# Shaping a nanobody against HapK

The target is the REDY-like protein HapK, from the Terrabacteria group: MPVVFFLNKLRDGVDPDAYEKWIREVDYPTARALPQIKSYVVAKIDGTLDGKPSPYPYIERVEITDLAEYQAALANGEGMEDFFNQWSSFVGESIAVHGEEIE

The starting nanobody, numbered sequentially like the target, is: EVQLVESGGRLVRTGGSLRLSCAASGRDPFINVRGWFRQAPGKEREVVAAIILIFGRKWHADFVKGRFTISRDNAKNTVYLQMNSLKPEDTAVYYCAAGSIGIREDDFKYWGQGTQVTVSS

The predicted pose of the binder on its target:
Amino acid sequence: MPVVFFLNKLRDGVDPDAYEKWIREVDYPTARALPQIKSYVVAKIDGTLDGKPSPYPYIERVEITDLAEYQAALANGEGMEDFFNQWSSFVGESIAVHGEEIE
Amino acid sequence: EVQLVESGGRLVRTGGSLRLSCAASGRDPFINVRGWFRQAPGKEREVVAAIILIFGRKWHADFVKGRFTISRDNAKNTVYLQMNSLKPEDTAVYYCAAGSIGIREDDFKYWGQGTQVTVSS
Repeated sequence: MPVVFFLNKLRDGVDPDAYEKWIREVDYPTARALPQIKSYVVAKIDGTLDGKPSPYPYIERVEITDLAEYQAALANGEGMEDFFNQWSSFVGESIAVHGEEIE
Repeated sequence: EVQLVESGGRLVRTGGSLRLSCAASGRDPFINVRGWFRQAPGKEREVVAAIILIFGRKWHADFVKGRFTISRDNAKNTVYLQMNSLKPEDTAVYYCAAGSIGIREDDFKYWGQGTQVTVSS
């Protein structure tokens, strides 16, 4: 099953509650309207298992139809420029990776 | 741990064309944007164009739309700026840059040394 993960850090000074509200009100509806995205969730990471802050406070999991179709939807989709501008106002650093879930 | 090297800057006549190249070496998994900036004498450095890698989108400043085009060759890890219909006001040092998220100057972590473009009347 093809998946993409985003390992995110917020920009300095960003309110996490504002980002999480944006996820619920804008991010989730936008992702769910894309046929190339089968499932989309964002996990808030409370810390490492040894009790320290996570280097990635938020992790996105995107189950996709196909990597090329997904990338084309992001590159060419109507409204995706505004979406990127909003997302990048919250997220300052990200590592984006893709692969297959082992079933 | 990314190094960027620009090339291709030279003297051209008004109306001419020029292609700049920016080869990257090294790796930083936080790099999601590649871009071009320019700085004319006595002016602040300004963003010209960018490729937002994670979304596959290209962005061009309004003052270059229709004239300049950013592109990339992933196999060579190289970004290009095709500059057409050049004007004297395009005279500047052009810098390539690599950054995390966004297209503002302070979003960019790595910078090339710059390449001089001069457009004569």

All structures and binding effects here are model predictions, and experiments might show otherwise.

## CDR2 and the target's helices

Step 1 gives the binder leucine in place of Ile52 and arginine in place of Phe55. Both original residues rest on target Phe84, and Phe55 also meets Leu74 and Phe83 and shares a backbone hydrogen bond with Ala75. In the prediction, these mutations seem to hurt binding badly, so the starting design stays. No reliable pose emerges, plausibly because a charge is unwelcome on this hydrophobic patch, though the leucine may contribute.

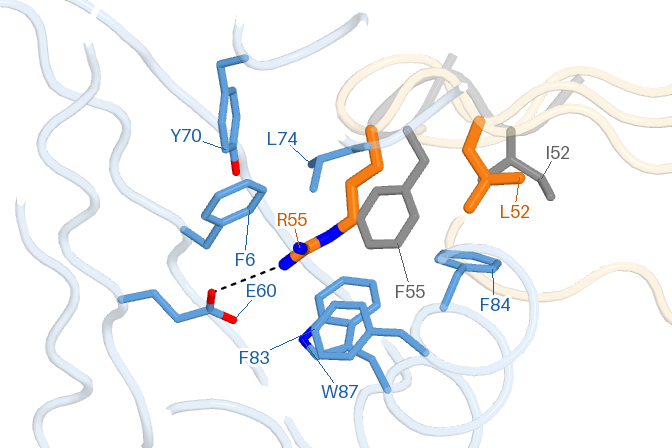
Arginine in place of Phe55 and leucine in place of Ile52 near target Phe83 and Phe84, with old side chains gray, new ones orange and target residues blue. Each close-up shows one of several predicted models, with close polar atoms joined by dashes; a bond that most other predictions lack is treated as absent in the text.

Step 2 tries serine in place of Asn32 and glutamine in place of Arg57. Asn32 hydrogen-bonds to the target backbone at Ser94, while Arg57 does so at Leu74 and Ala75 and lies against Ala75, Met80 and Glu81. This binder is a much weaker predicted hit than the starting design and is dropped. Ser32 keeps its bond, but Gln57 touches only target Glu81, suggesting that arginine's reach and hydrogen-bond donors are missed.

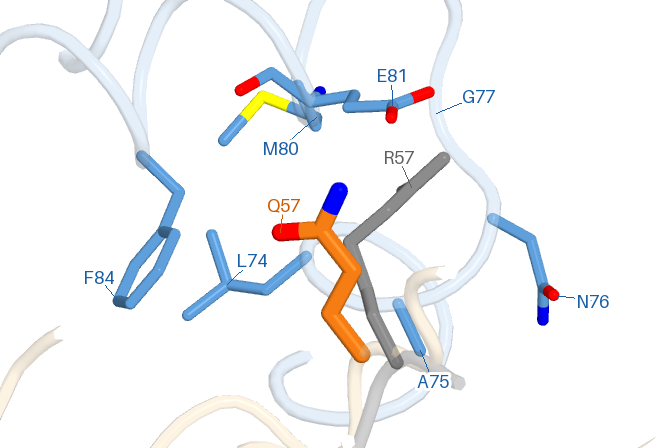
Glutamine in place of Arg57, near target Leu74, Ala75 and Glu81.

Step 3 puts methionine in place of Ile52, which touches target Phe84, and serine in place of Ile101. This CDR3 isoleucine contacts target Phe84, Trp87, Ser88, Gly92 and Glu93, and its backbone bonds to Arg11. Judged against the starting design, the modelled hold is far looser. The variant cannot be placed with confidence, and lost hydrophobic surface at position 101 is one possible cause.

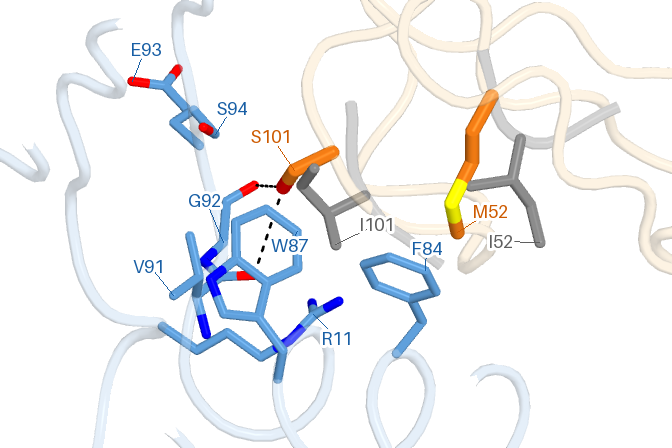
Serine in place of Ile101 and methionine in place of Ile52, near target Phe84 and Trp87.

Step 4 brings threonine in place of Ile54, a neighbor of target Trp87, and lysine in place of Arg57, which bonds to target Leu74 and Ala75. Together they make predicted binding much weaker. There is no dependable structure to inspect. Lysine preserves the positive charge, so the trouble may lie in losing arginine's branched tip, adding polarity beside Trp87, or both.

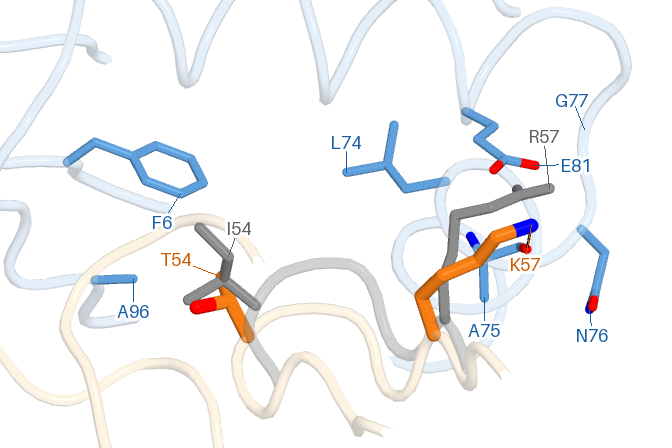
Lysine in place of Arg57 and threonine in place of Ile54, near target Phe6, Ala75 and Glu81.

## CDR3 and the strand beside Trp87

Step 5 introduces valine in place of Ile101 and serine in place of Gly102. Ile101 sits between the target's Trp87 helix and Gly92 strand, while Gly102 only grazes Arg11 and Phe84. The pair seems to help predicted binding, and this becomes the best design so far. Val101 keeps target Trp87, Gly92 and Glu93 and adds Ser94, giving up Phe84, Ser88 and the Arg11 bond. Ser102 makes only glancing contact. The smaller valine may settle better against the strand, although neither mutation is tested alone.

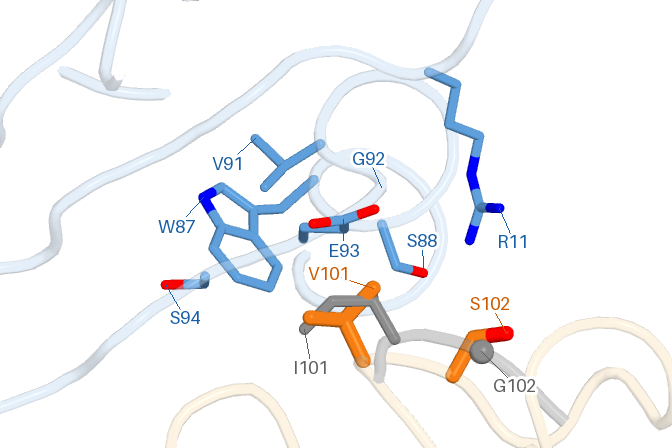
Valine in place of Ile101 and serine in place of Gly102, near target Arg11, Trp87 and Ser94.

Step 6 uses glycine in place of Ser100, which bonds to the backbone of target Gly92, and isoleucine in place of Val101, which touches Trp87 and the strand. The result is a weaker predicted hit than the best design so far. Gly100 has no lasting contact, and Ile101 trades target Glu93 and Ser94 for Ser88 and Val91. Both changes appear to loosen the fit along the strand.

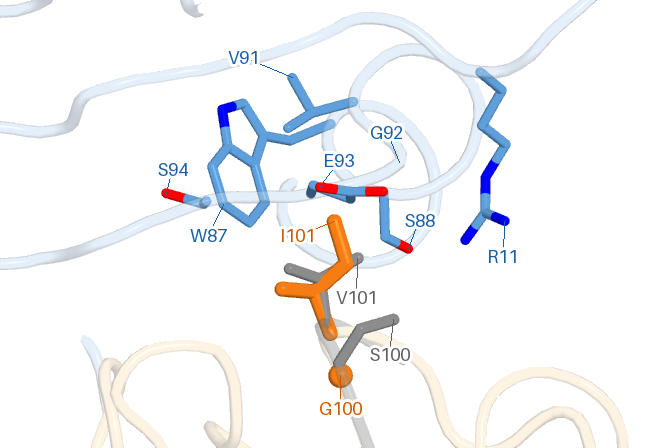
Isoleucine in place of Val101 and glycine in place of Ser100, near target Trp87 and Gly92.

Step 7 has leucine in place of Arg57, currently against target Ala75 and Glu81, and lysine in place of Val101, beside target Trp87. Compared with the best design so far, the computed hold is far looser. No trustworthy pose is found. A long, charged lysine probably suits the valine's niche poorly, and removing the arginine may add to the cost.

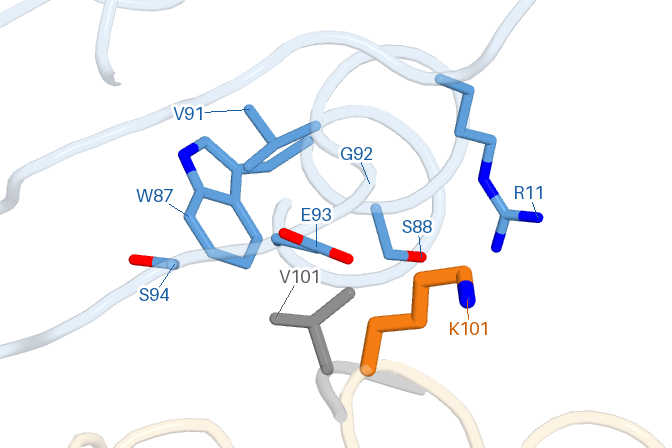
Lysine in place of Val101, near target Trp87, Gly92 and Glu93.

Step 8 puts threonine in place of Phe30 and leucine in place of Ser100. Phe30, in CDR1, touches target Tyr56, Glu93 and Ile95, and Ser100 bonds to Gly92. The mutations make predicted binding stronger, and both are carried forward. Thr30 retains target Glu93 and Ile95, while Leu100 merely brushes Gly92 and Glu93. Since interactions are mostly lost, the contacts do not explain the gain.

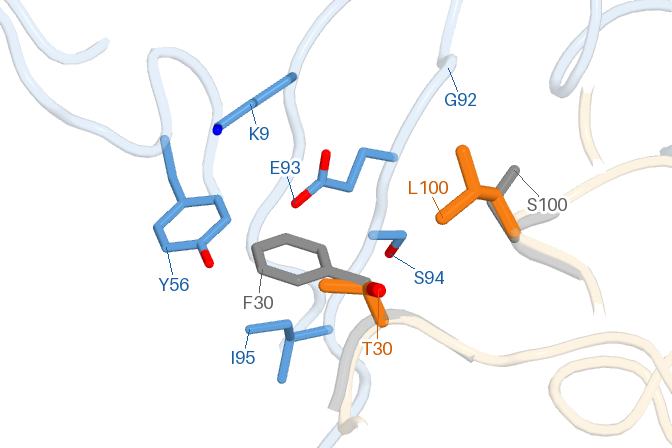
Threonine in place of Phe30 and leucine in place of Ser100, near target Tyr56, Glu93 and Ile95.

Step 9 tries valine in place of Ile54, now touching target Phe6, Trp87 and Ala96, and tyrosine in place of Val101, between Trp87 and the strand. This seems to hurt modelled binding severely. Val54 exchanges its hydrophobic contacts for a backbone hydrogen bond to target Gln71. Tyr101 keeps target Trp87 and Ser94 and bonds through its backbone to Ser88, but leaves Gly92 and Glu93. Binder Phe55 also loses target Phe83 and Ala75, so the bulky tyrosine may be displacing the nanobody.

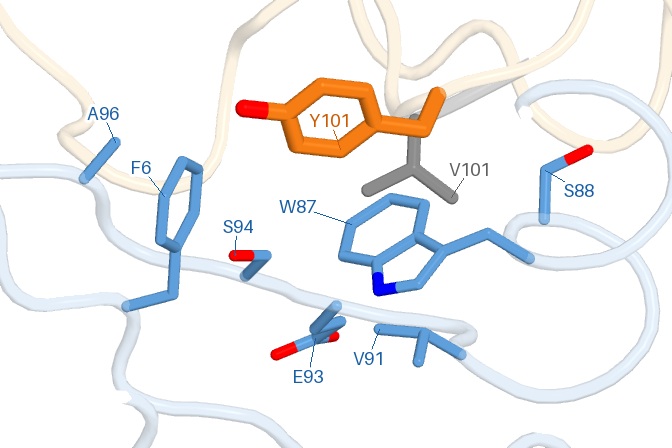
Tyrosine in place of Val101, near target Trp87, Ser88 and Ser94.

## The flanks at Gln71 and Arg11

Step 10 gives CDR2 serine in place of Leu53, which has no consistent target contact, and asparagine in place of Gly56, which skims target Ala75. This binder is a stronger predicted hit and becomes the best design so far. Ser53 stays out of contact. Asn56 rests against target Gln71 and Ala75 and hydrogen-bonds to the Gln71 backbone, while binder Phe55 loses its bond to Ala75. The amide's new foothold is a likely reason, though Ser53 could act indirectly.

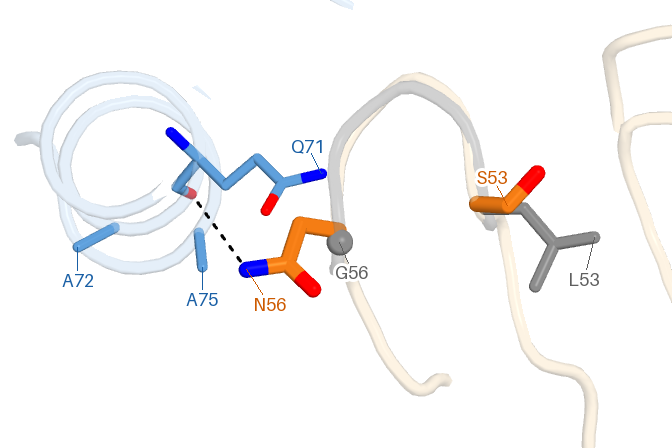
Asparagine in place of Gly56 and serine in place of Leu53, with target Gln71, Ala72 and Ala75.

Step 11 puts aspartate in place of both Phe55 and Arg57. Phe55 lies on target Phe83 and Phe84, and Arg57 bonds to Leu74 and Ala75 and touches Glu81. Judged against the best design so far, the predicted hold is far looser. The pose is too uncertain to read, but short acidic side chains should be poor partners for aromatic rings and could be repelled by Glu81.

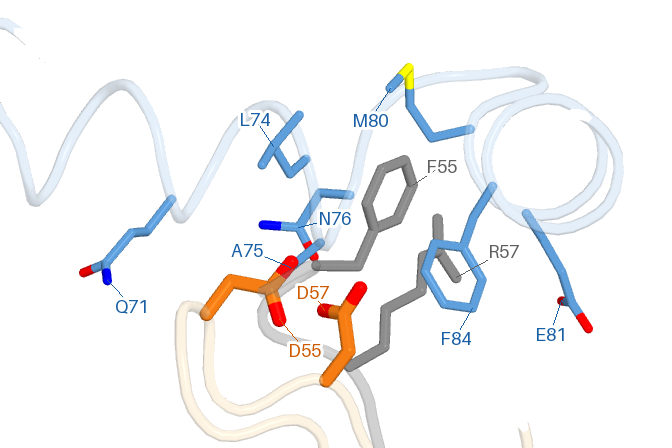
Aspartate in place of Phe55 and Arg57, overlaid on the earlier design's pose near target Ala75, Glu81 and Phe84.

Step 12 combines methionine in place of Ile52, on target Phe84, with tyrosine in place of Arg104, which lies against target Arg11 despite their like charges. The pair makes computed binding weaker. Met52 still reaches Phe84, Tyr104 finds no stable partner, and binder Asn56 loses its Gln71 bond. The lost contacts may outweigh any relief from repulsion.

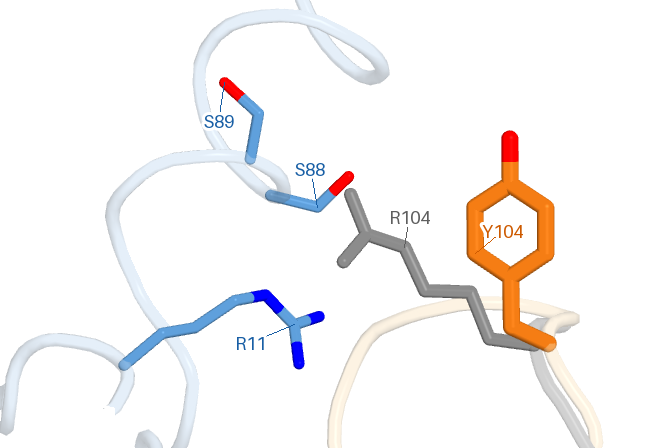
Tyrosine in place of Arg104, with target Arg11, Ser88 and Ser89.

Step 13 brings leucine in place of Arg57, the partner of target Leu74, Ala75 and Glu81, and glutamate in place of Asp107, which forms a salt bridge with target Arg11. These mutations seem to hurt predicted binding. Glu107 keeps the bridge, although binder Arg104 no longer rests on Arg11. Leu57 turns to target Met80 and Phe84, and that hydrophobic contact probably fails to replace arginine's hydrogen bonds.

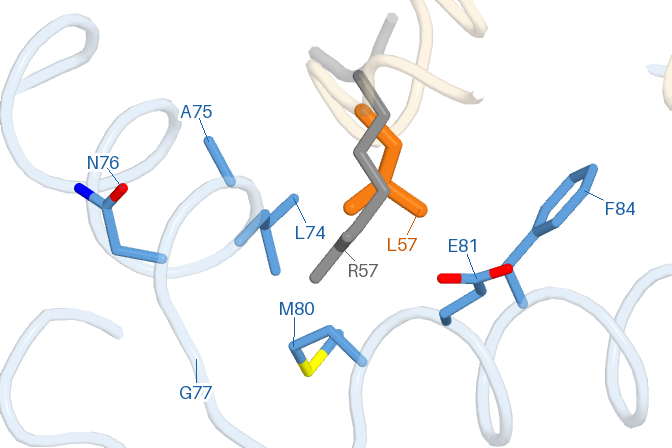
Leucine in place of Arg57, near target Ala75, Met80 and Phe84.

## The Ser94 strand and the neighboring aromatic patch

Step 14 gives CDR1 valine in place of Thr30, which touches target Glu93 and Ile95, and aspartate in place of Asn32, which bonds to Ser94. This is a weaker predicted hit than the best design so far. Val30 keeps only Ile95, and Asp32 disengages. Aspartate lacks asparagine's hydrogen-bond donor and brings negative charge toward target Glu93, and either could matter.

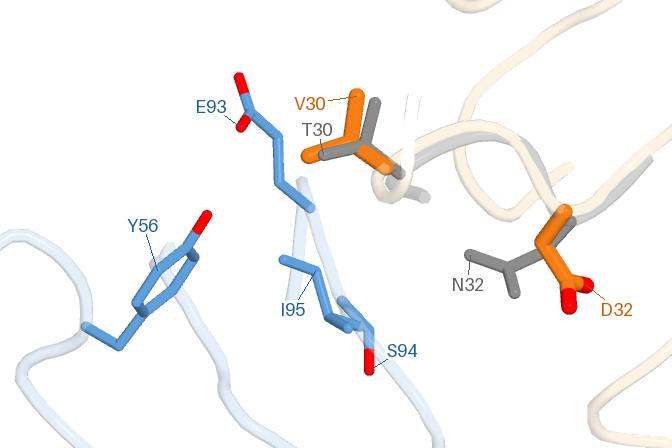
Valine in place of Thr30 and aspartate in place of Asn32, near target Glu93, Ser94 and Ile95.

Step 15 puts leucine in place of both Ile52, on target Phe84, and Val101, against Trp87 and the strand. Relative to the best design so far, the modelled hold is looser. Both leucines keep those contacts, and Leu101 adds target Val91. Among shifts elsewhere, binder Asn56 leaves target Gln71 and binder Thr30 leaves Glu93, so the altered shapes may unsettle the edges of the interface.

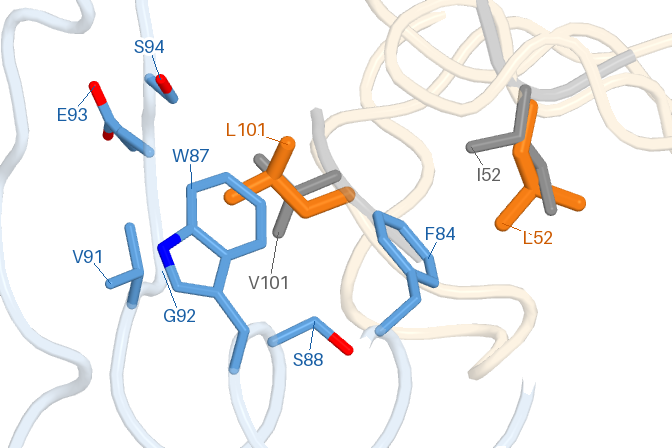
Leucine in place of Val101 and Ile52, near target Phe84, Trp87 and Val91.

Step 16 tries leucine in place of Thr30, beside target Glu93 and Ile95, and threonine in place of Asn32, the partner of target Ser94. The mutations make predicted binding weaker. Leu30 keeps both neighbors, but Thr32 scarcely reaches Ser94. The missing hydrogen bond is a plausible cause.

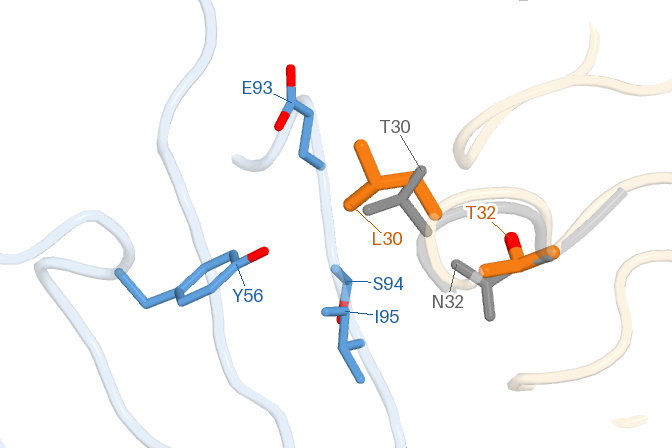
Leucine in place of Thr30 and threonine in place of Asn32, near target Glu93, Ser94 and Ile95.

Step 17 again has leucine in place of Thr30 on that strand, now with tyrosine in place of Ser102, which at this stage hydrogen-bonds to target Arg11. The combination seems to hurt computed binding. Leu30 again keeps target Glu93 and Ile95, while Tyr102 lies against Asn85 and Ser88 without the bond. Its hydroxyl probably sits too far out to stand in for serine's.

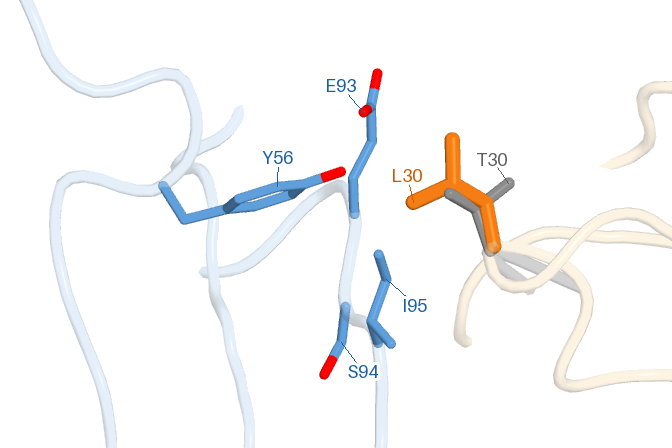
Leucine in place of Thr30, near target Tyr56, Glu93 and Ile95.

Step 18 restores phenylalanine in place of Thr30, on target Glu93 and Ile95, and glycine in place of binder Asn56, on target Gln71 and Ala75. This binder is a weaker predicted hit than the best design so far. Phe30 regains target Tyr56 and Phe55 its Ala75 bond, but Gly56 loses Gln71. At least one of Thr30 and Asn56 therefore appears useful, with the contacts pointing toward Asn56.

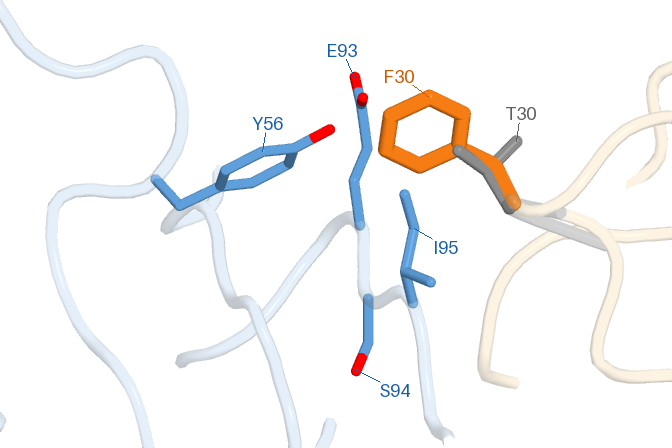
Phenylalanine in place of Thr30, near target Tyr56, Glu93 and Ile95.

Step 19 uses valine in place of Ile54, on target Trp87, and arginine in place of Phe55, on Phe83 and Phe84. Judged against the best design so far, the predicted hold is looser. Val54 touches target Phe6 and Trp87, and Arg55 touches Phe84 and Trp87 but not Phe83. Poorer aromatic packing may outweigh a new salt bridge from binder Arg57 to target Glu81.

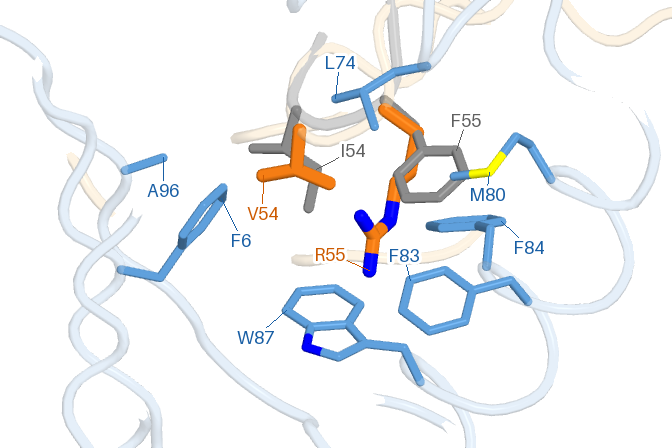
Arginine in place of Phe55 and valine in place of Ile54, near target Phe6, Phe83, Phe84 and Trp87.

## The whole interface

The best design overall comes from step 10 and is predicted to bind far better than the start. It carries Thr30, Ser53, Asn56, Leu100, Val101 and Ser102: EVQLVESGGRLVRTGGSLRLSCAASGRDPTINVRGWFRQAPGKEREVVAAIISIFNRKWHADFVKGRFTISRDNAKNTVYLQMNSLKPEDTAVYYCAAGLVSIREDDFKYWGQGTQVTVSS

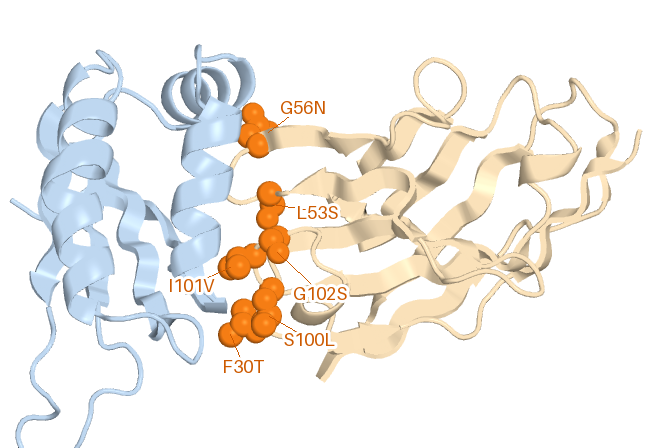
The final complex, with the target pale blue, the binder pale orange and side chains that differ from the start as orange spheres.

Because the mutations come in pairs, preferences at single positions remain inferences. At the center, the predictions favor hydrophobic side chains: binder Ile52, Ile54 and aromatic Phe55 against target Phe83, Phe84 and Trp87, with compact Val101 between Trp87 and the strand.

Around that center they favor polar side chains that bond to the target's backbone, namely binder Asn32 to Ser94, Asn56 to Gln71, and Arg57 to Leu74 and Ala75. Small, polar Thr30 suits the strand surface, and binder Ser102 and acidic Asp107 engage target Arg11.

The predictions argue against charge at binder positions 55 and 101, anything larger than valine at 101, and replacing Arg57 or Asn32. They also give no support to swapping Ile52 or Ile54 for similar residues, which suggests that shape matters here as well as hydrophobicity.